A glutamate, its carboxylate able to accept hydrogen bonds or pair with a positive charge, sat on a strand of this target, the phage regulatory protein Rha from Eubacteriales.

Target sequence: MNELTVINHNGQLLIDSREVARITDKDHSNLMRDIRGYIDILDTPDSNLKAANFFIESTYMDRQNQERRCYLLTRKGCDMVANKMTGEKGGEMI

Starting nanobody: QVQLVESGGGLVQVGGSLRLSCVVSGSVSNLIIIGWYRQAPGKRREMVADILRSGRAEYAGSVKGRFTISRDNAKKTSYLQMNNVKPEDTGVYYCRLWNGETYWGQGTQVTVSS

This is the structural model for those sequences.
Amino acid sequence: MNELTVINHNGQLLIDSREVARITDKDHSNLMRDIRGYIDILDTPDSNLKAANFFIESTYMDRQNQERRCYLLTRKGCDMVANKMTGEKGGEMI
Amino acid sequence: QVQLVESGGGLVQVGGSLRLSCVVSGSVSNLIIIGWYRQAPGKRREMVADILRSGRAEYAGSVKGRFTISRDNAKKTSYLQMNNVKPEDTGVYYCRLWNGETYWGQGTQVTVSS
Repeated sequence: MNELTVINHNGQLLIDSREVARITDKDHSNLMRDIRGYIDILDTPDSNLKAANFFIESTYMDRQNQERRCYLLTRKGCDMVANKMTGEKGGEMI
Repeated sequence: QVQLVESGGGLVQVGGSLRLSCVVSGSVSNLIIIGWYRQAPGKRREMVADILRSGRAEYAGSVKGRFTISRDNAKKTSYLQMNNVKPEDTGVYYCRLWNGETYWGQGTQVTVSS
């Protein structure tokens, strides 16, 4: 419950995609692939939304000291990931 | 001022090879992610490949096994080796830098002909 690590960046709260994967019991690489797909949807010419308002690219060092990709999720990003992962909305848009 | 300059685009026959280069210049440090995106007419710009400082690379499924991305950190340069090219590889190829901000190059045209 209180294991969530939140990053404060100029008053905006961000959550690392590794933390999101851990909390949701999802493979981080699968989550990364999903987020890339969401970015592709958000950056369409017909959208008023910008992917940067949802997902911020970042990197980290893994346990073998290898640089890996991750995302920092805004609240909008977290809401989008949560919505896409539930069965309630899973078939409506995708 | 940060500038990304792509080169190496042009006409290539189906099944052929082409090598793109992107040189990053200006007052920039910490080139975290350098990548290549492409845009075909009437389609969205899509990621092709990107590469971390460490040399760790990722590829779009459509190019995996055919394209290889590399980087030379000392020269602030990224390369995209395109092998066994297909008609669907036609498009404008853009270099992208992520260093806490996103920078784009002007693009270089790749046209795959039969």

All structures and binding effects described here were computed, and none was measured. Numbering runs sequentially along each chain, without an antibody scheme. Mutations always belong to the binder, and each variant was compared with the working design, the best so far. The starting nanobody had no reliable docking pose.

## Variant 1

Following Ser54→Arg + Trp98→Ser, the binder was predicted to bind far more strongly. A defined pose emerged. In CDR2, Arg54 lay against target Met61 and Glu67, its backbone hydrogen-bonding to the latter. In CDR3, Ser98 hydrogen-bonded to target Glu57, a natural partner for a hydroxyl. This became the working design.

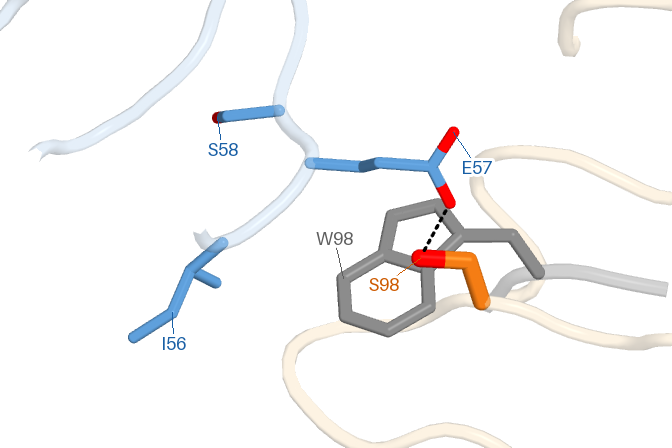
Trp98→Ser near target Ile56, Glu57 and Ser58, with the old side chain gray, the new one orange and target residues blue. Dashes in these pictures mark polar contacts in a single prediction; the text goes by what most predictions agree on, which may be fewer bonds.

## Variant 2

Predicted binding strength for Leu52→Asn + Ser98→Gly seemed far lower than for the working design. No dependable pose remained. Leu52, in CDR2, had rested on target Thr59, Glu67, Arg68 and Arg69. Asparagine may have been too polar there, while glycine lacked the hydroxyl that had reached target Glu57.

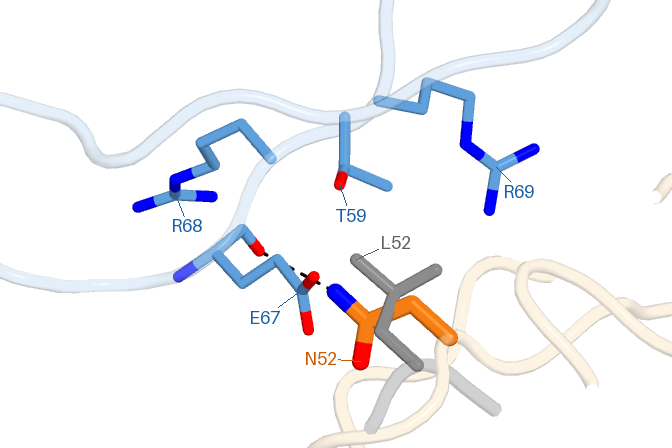
Leu52→Asn with target Thr59, Glu67, Arg68 and Arg69.

## Variant 3

The Arg56→Asn + Ser98→Trp form was modelled to grip less tightly. In CDR2, Asn56 kept a hydrogen bond to the target's Glu67 backbone and removed a like-charge pairing with target Arg68. Trp98, however, traded serine's hydrogen bond for packing on target Ile56 and Glu57. The pose moved, and binder Ile32 and Ile33 left target Thr59.

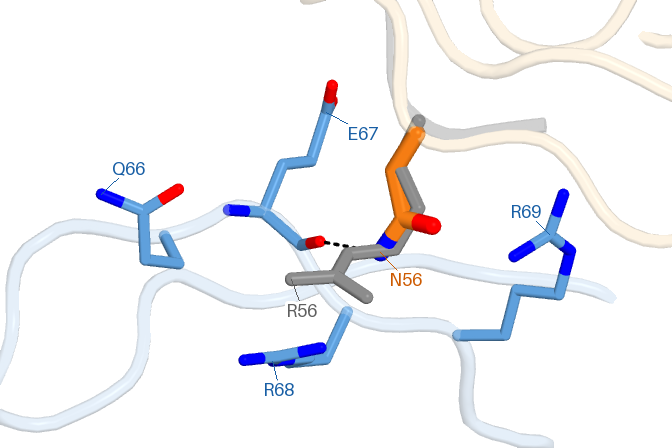
Arg56→Asn with target Gln66, Glu67, Arg68 and Arg69.

## Variant 4

For Leu31→Ile + Arg54→Gly, the computed strength of binding shrank. CDR1 position 31 had no stable contact either way. Gly54 retained the backbone bond to target Glu67 but had no side chain to cover it or Met61, the likelier cause. Binder Arg53 also lost its bond to Glu67.

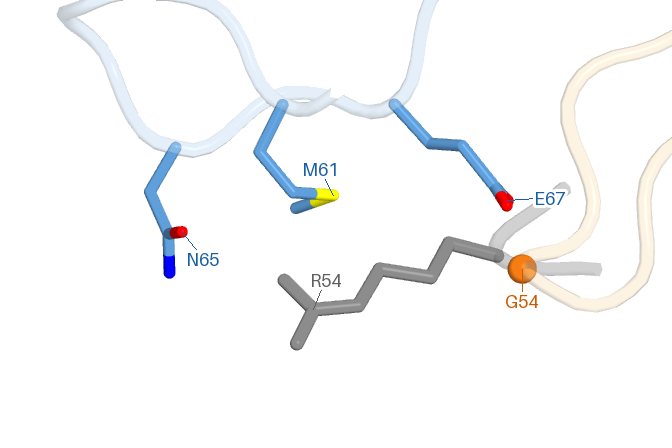
Arg54→Gly with target Met61, Asn65 and Glu67.

## Variant 5

Following Leu52→Val + Glu58→Leu + Asn99→Ala + Thr102→Tyr, the binder was expected to bind much more strongly. In CDR3, where threonine had made no steady contact, Tyr102 packed on target Ala51, Ala52 and Glu57 and hydrogen-bonded to the Phe55 and Glu57 backbone. Val52 kept most of leucine's contacts, Leu58 in CDR2 gave up a salt bridge to target Arg69, and position 99 stayed uninvolved. The pose shifted, and binder Asp50 gained a salt bridge to target Arg36. Tyrosine plausibly contributed most, and all four mutations were carried forward.

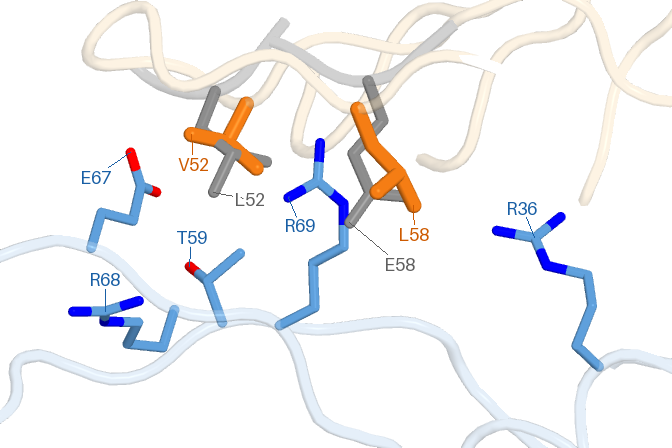
Leu52→Val + Glu58→Leu with target Arg36, Thr59, Glu67, Arg68 and Arg69.

## Variant 6

Modelled binding for Asp50→Arg + Tyr102→Leu seemed far weaker than for the working design. The pose became uncertain. Asp50, in CDR2, had paired with target Arg36 and Arg69, so reversing its charge probably introduced repulsion. Leucine also lacked tyrosine's hydrogen-bonding hydroxyl.

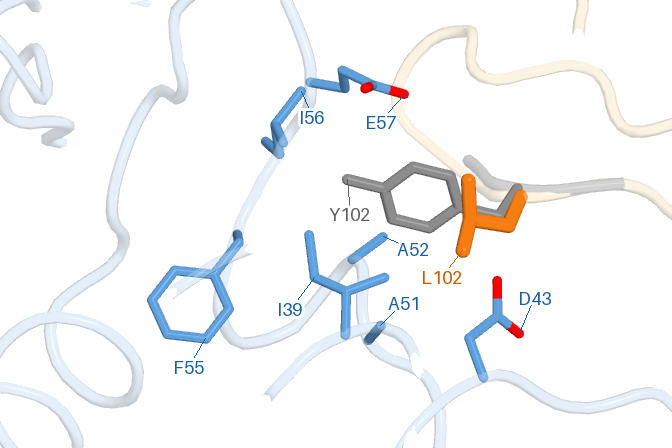
Tyr102→Leu, overlaid on the earlier pose, with target Ala51, Ala52, Phe55 and Glu57.

## Variant 7

The Ile33→Thr + Leu58→Tyr form was predicted to grip far less tightly. Ile33, in CDR1, had spanned target Glu57, Thr59 and Arg69, whereas threonine engaged only Glu57, adding a hydrogen bond. Tyr58 packed on target Arg69 and bonded to its backbone, but binder Asp50 lost target Arg36. The new bonds apparently did not compensate.

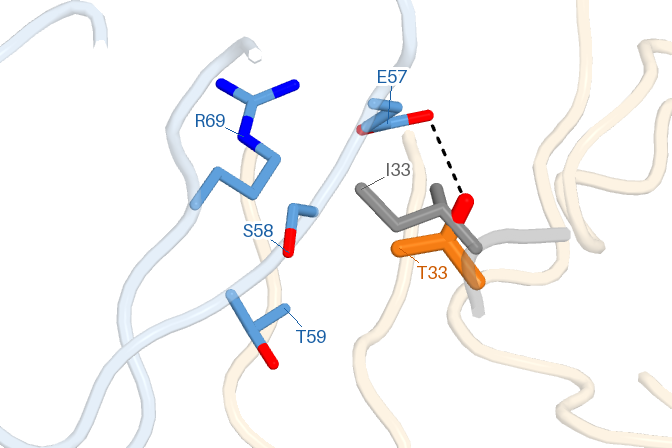
Ile33→Thr with target Glu57, Ser58, Thr59 and Arg69.

## Variant 8

For Glu101→Asn + Tyr102→Thr, predicted binding strength fell. Glu101, in CDR3, had only grazed the target, and Asn101 made no lasting contact. Thr102 merely brushed target Ala52, so losing tyrosine's packing and hydrogen bonds was the more plausible explanation.

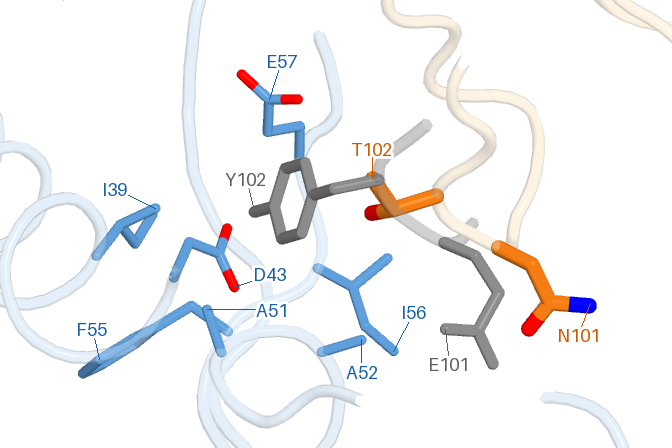
Tyr102→Thr + Glu101→Asn with target Ala51, Ala52, Phe55 and Glu57.

## Variant 9

Following Arg54→Ser + Tyr102→Thr, the binder was computed to bind more weakly. Ser54 added a hydrogen bond to target Glu67 but no longer reached Met61. Thr102 again hardly met target Ala52. This shared mutation strengthened the case for tyrosine without isolating it.

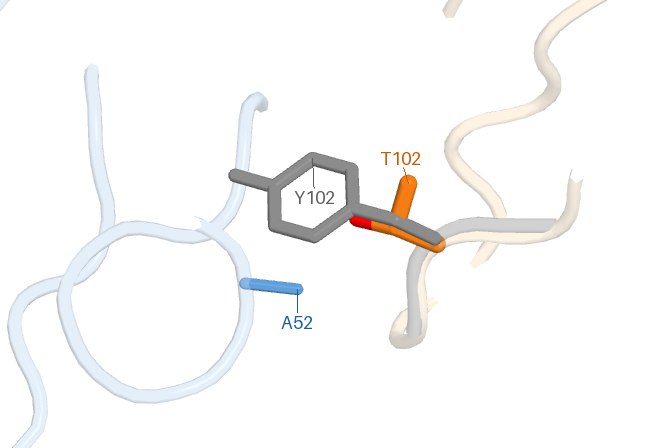
Tyr102→Thr beside target Ala52, with the old binder overlaid on the new pose.

## Variant 10

Expected binding strength for Ile32→Arg + Asp50→Tyr + Arg54→Asn + Arg56→Asp seemed far below that of the working design. No credible pose was found. The replaced residues had contacted target Ser58, Arg36, Met61 and the stretch from Gln66 to Arg69. Removing Asp50's salt bridges and placing Asp56 near target Glu67 were both possible causes.

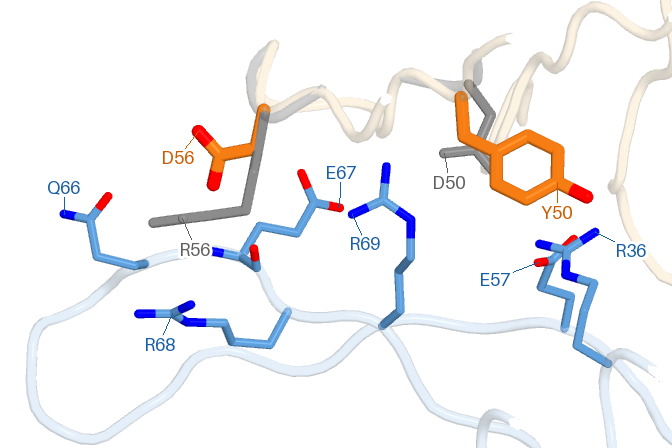
Asp50→Tyr + Arg56→Asp, overlaid on the earlier pose, with target Arg36, Glu67, Arg68 and Arg69.

## Variant 11

The Arg53→Tyr + Arg54→Lys + Leu58→Phe + Gly100→Met form was modelled to grip much less tightly. Tyr53 and Lys54 preserved their CDR2 contacts, Phe58 leaned on target Arg69, and Met100 in CDR3 reached target His9 and Leu72. These local contacts did not explain the drop. Elsewhere, binder Val52 and Arg56 lost contacts with target Arg69, and Asp50 lost target Arg36.

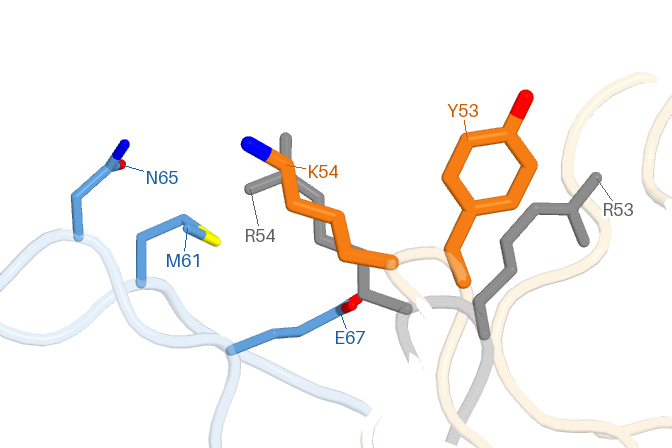
Arg54→Lys + Arg53→Tyr with target Met61, Asn65 and Glu67.

## Variant 12

For Ile33→Leu + Arg54→Leu + Ser98→Gly + Tyr102→Met, computed binding strength shrank sharply. Leu54 matched arginine's contacts, but the other three mutations all loosened the hold on target Glu57. Leu33 touched only target Arg69, Gly98 lost serine's hydrogen bond, and Met102 covered target Ala51 and Ala52 without bonding to the strand.

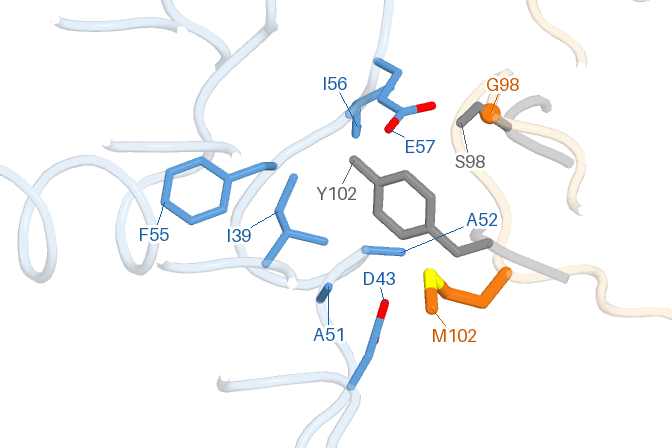
Tyr102→Met + Ser98→Gly with target Ala51, Ala52, Phe55 and Glu57.

## Variant 13

Following Ile32→Pro + Arg56→Asn, the binder was predicted to bind more strongly. Both new residues made only glancing contact. Ile32 had packed on target Ser58, and Arg56 had made several hydrogen bonds while sitting near the like-charged target Arg68.

In the shifted pose, binder Ile33 took over Ser58, while framework Arg44 and CDR2 Arg54 bonded to the target backbone at Asp43 and Asn65, respectively. Binder Asp50 lost target Arg36. Charge relief or a stiffer CDR1 might have helped, although Asn56 had also appeared in the weaker variant 3. This became the working design.

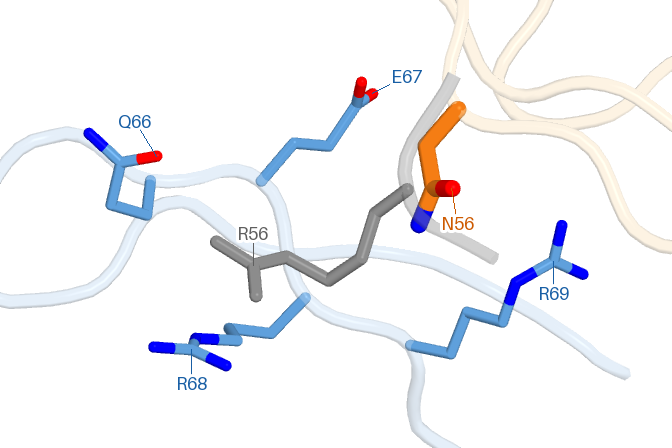
Arg56→Asn with target Gln66, Glu67, Arg68 and Arg69.

## Variant 14

Predicted binding for Leu58→Trp + Glu101→Asn seemed far weaker than for the working design. Glu101 had by now been hydrogen-bonding to target His9 and Asn10, and the shorter, neutral asparagine reached neither. Trp58 only skimmed target Arg69, where leucine had packed. The pose moved, undoing the new backbone bonds of binder Arg44 and Arg54.

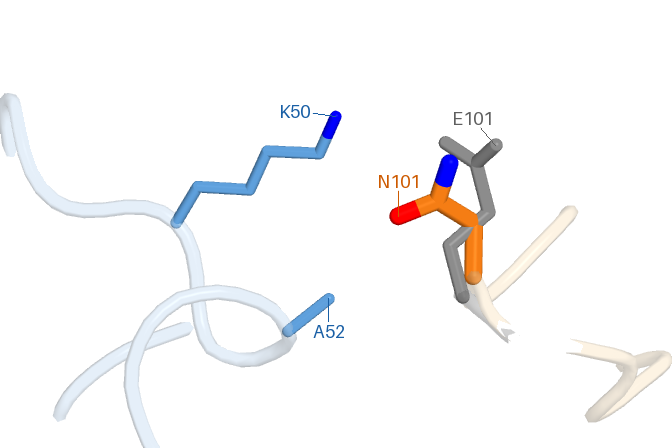
Glu101→Asn near target Lys50 and Ala52, with the old binder overlaid on the new pose.

## Variant 15

The Ile51→Thr + Arg53→Lys + Gly55→Ala + Tyr103→Ser form was expected to grip far less tightly. It had no trustworthy pose. Apart from Arg53's backbone bond to target Glu67, the old contacts were faint and explained little. Three mutations lay in CDR2 and may have disturbed its shape.

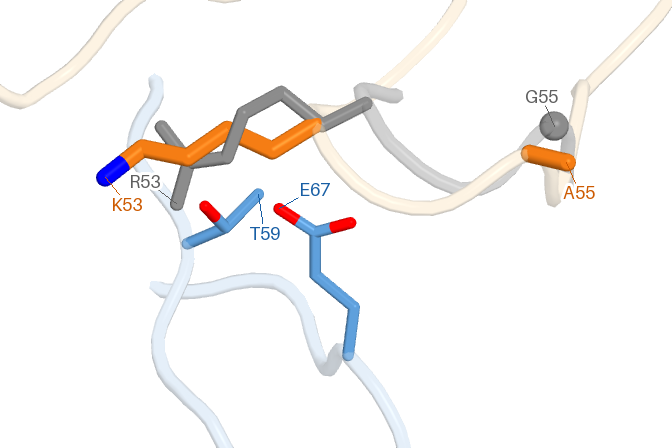
Arg53→Lys + Gly55→Ala with target Thr59 and Glu67.

## Variant 16

For Ser98→Asn + Tyr103→Thr, modelled binding strength dropped steeply. Ser98 had been bonding to the target's Glu57 backbone, whereas Asn98 bonded to that of Phe55 and packed on Ile56 and Glu57. Thr103 lost tyrosine's light touch on target His9 and Asn10, and binder Glu101 left His9, suggesting that CDR3 had been displaced.

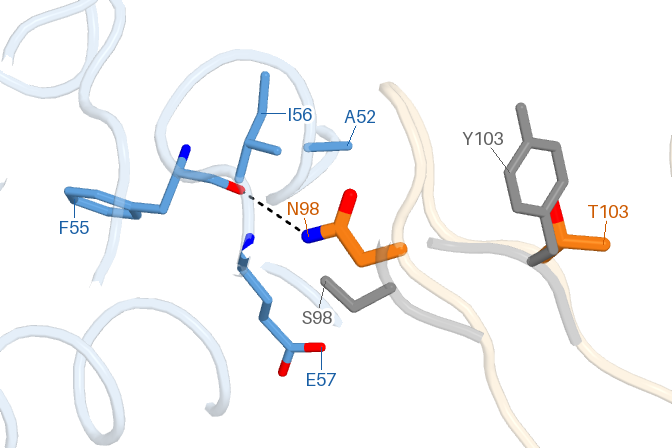
Ser98→Asn + Tyr103→Thr with target Ala52, Phe55, Ile56 and Glu57, the old binder overlaid on the new pose.

## Variant 17

Following Arg96→Lys + Tyr102→Gly, the binder was computed to bind far more weakly. Lys96, in CDR3, preserved the salt bridge to target Glu57. Gly102 surrendered all of tyrosine's contacts, making it the likelier cause, and binder Glu101 again lost target His9.

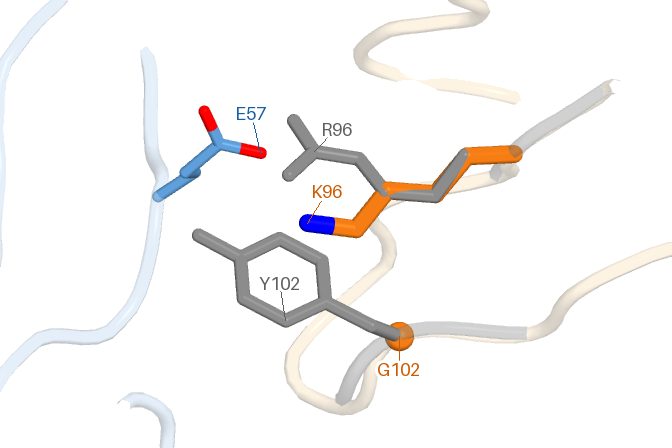
Tyr102→Gly + Arg96→Lys beside target Glu57, with the old binder overlaid on the new pose.

## Variant 18

Expected binding strength for Ser98→Arg + Glu101→Asn seemed much lower than for the working design. No pose could be assigned with confidence. Arginine might have complemented target Glu57, but was perhaps too large for serine's place. Glu101, the partner of target His9 and Asn10, was also gone.

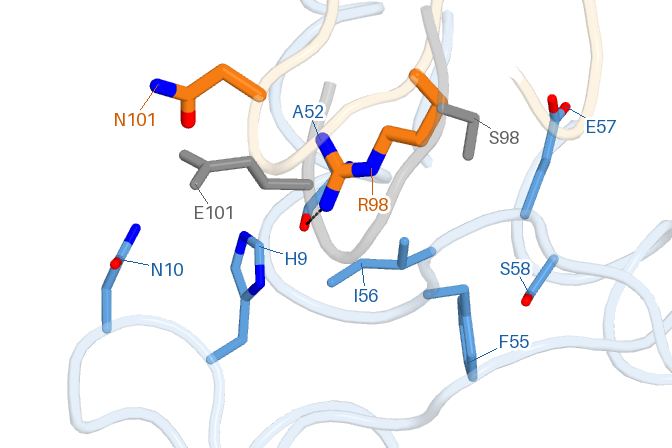
Ser98→Arg + Glu101→Asn with target His9, Asn10, Ile56 and Glu57.

## Variant 19

The Leu58→Met + Tyr102→Leu form was predicted to grip far less tightly. Met58 still packed on target Arg69. In an altered pose, Leu102 lay against target Asp43 instead of Ala52, Ile56 and Glu57, and tyrosine's hydrogen bonds were lost.

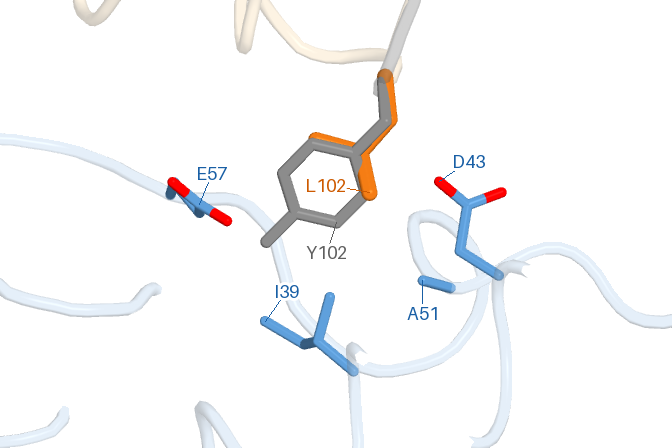
Tyr102→Leu with target Ile39, Asp43, Ala51 and Glu57, the old binder overlaid on the new pose.

## What the predictions favor

The best design was variant 13, which carried the mutations of variants 1 and 5. It had a confidently modelled interface and far stronger predicted binding than the start.

Final sequence: QVQLVESGGGLVQVGGSLRLSCVVSGSVSNLPIIGWYRQAPGKRREMVADIVRRGNALYAGSVKGRFTISRDNAKKTSYLQMNNVKPEDTGVYYCRLSAGEYYWGQGTQVTVSS

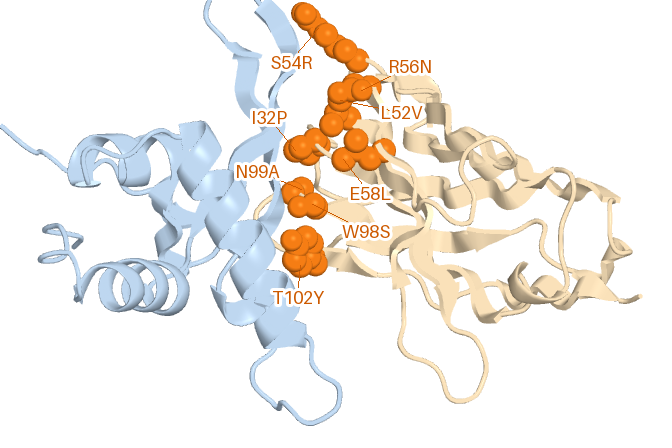
The final complex, with the target pale blue, the binder pale orange and side chains differing from the start as orange spheres.

Because mutations always came in groups, preferences at single positions remain inferences. The predictions favored surrounding target Glu57 with a positive charge at binder position 96, a small hydroxyl at 98, isoleucine at 33 and tyrosine at 102. That tyrosine combined packing with hydrogen bonds to the target backbone, and every variant replacing it fared worse.

Along target Thr59 to Arg69, they favored an acidic Asp50 to pair with Arg69, compact nonpolar Val52 and Leu58, a long Arg54 reaching Met61, and CDR2 backbone bonds to Glu67. At the edges, binder Glu101 met target His9 and Asn10, and binder Arg44 met target Asp43 to Pro45.

The predictions argued against removing the binder's negative charge at 50 or 101, placing aromatics at 58, or using glycine or larger residues at 98. An extra hydrogen bond was no guarantee of better predicted binding, especially when existing packing was lost.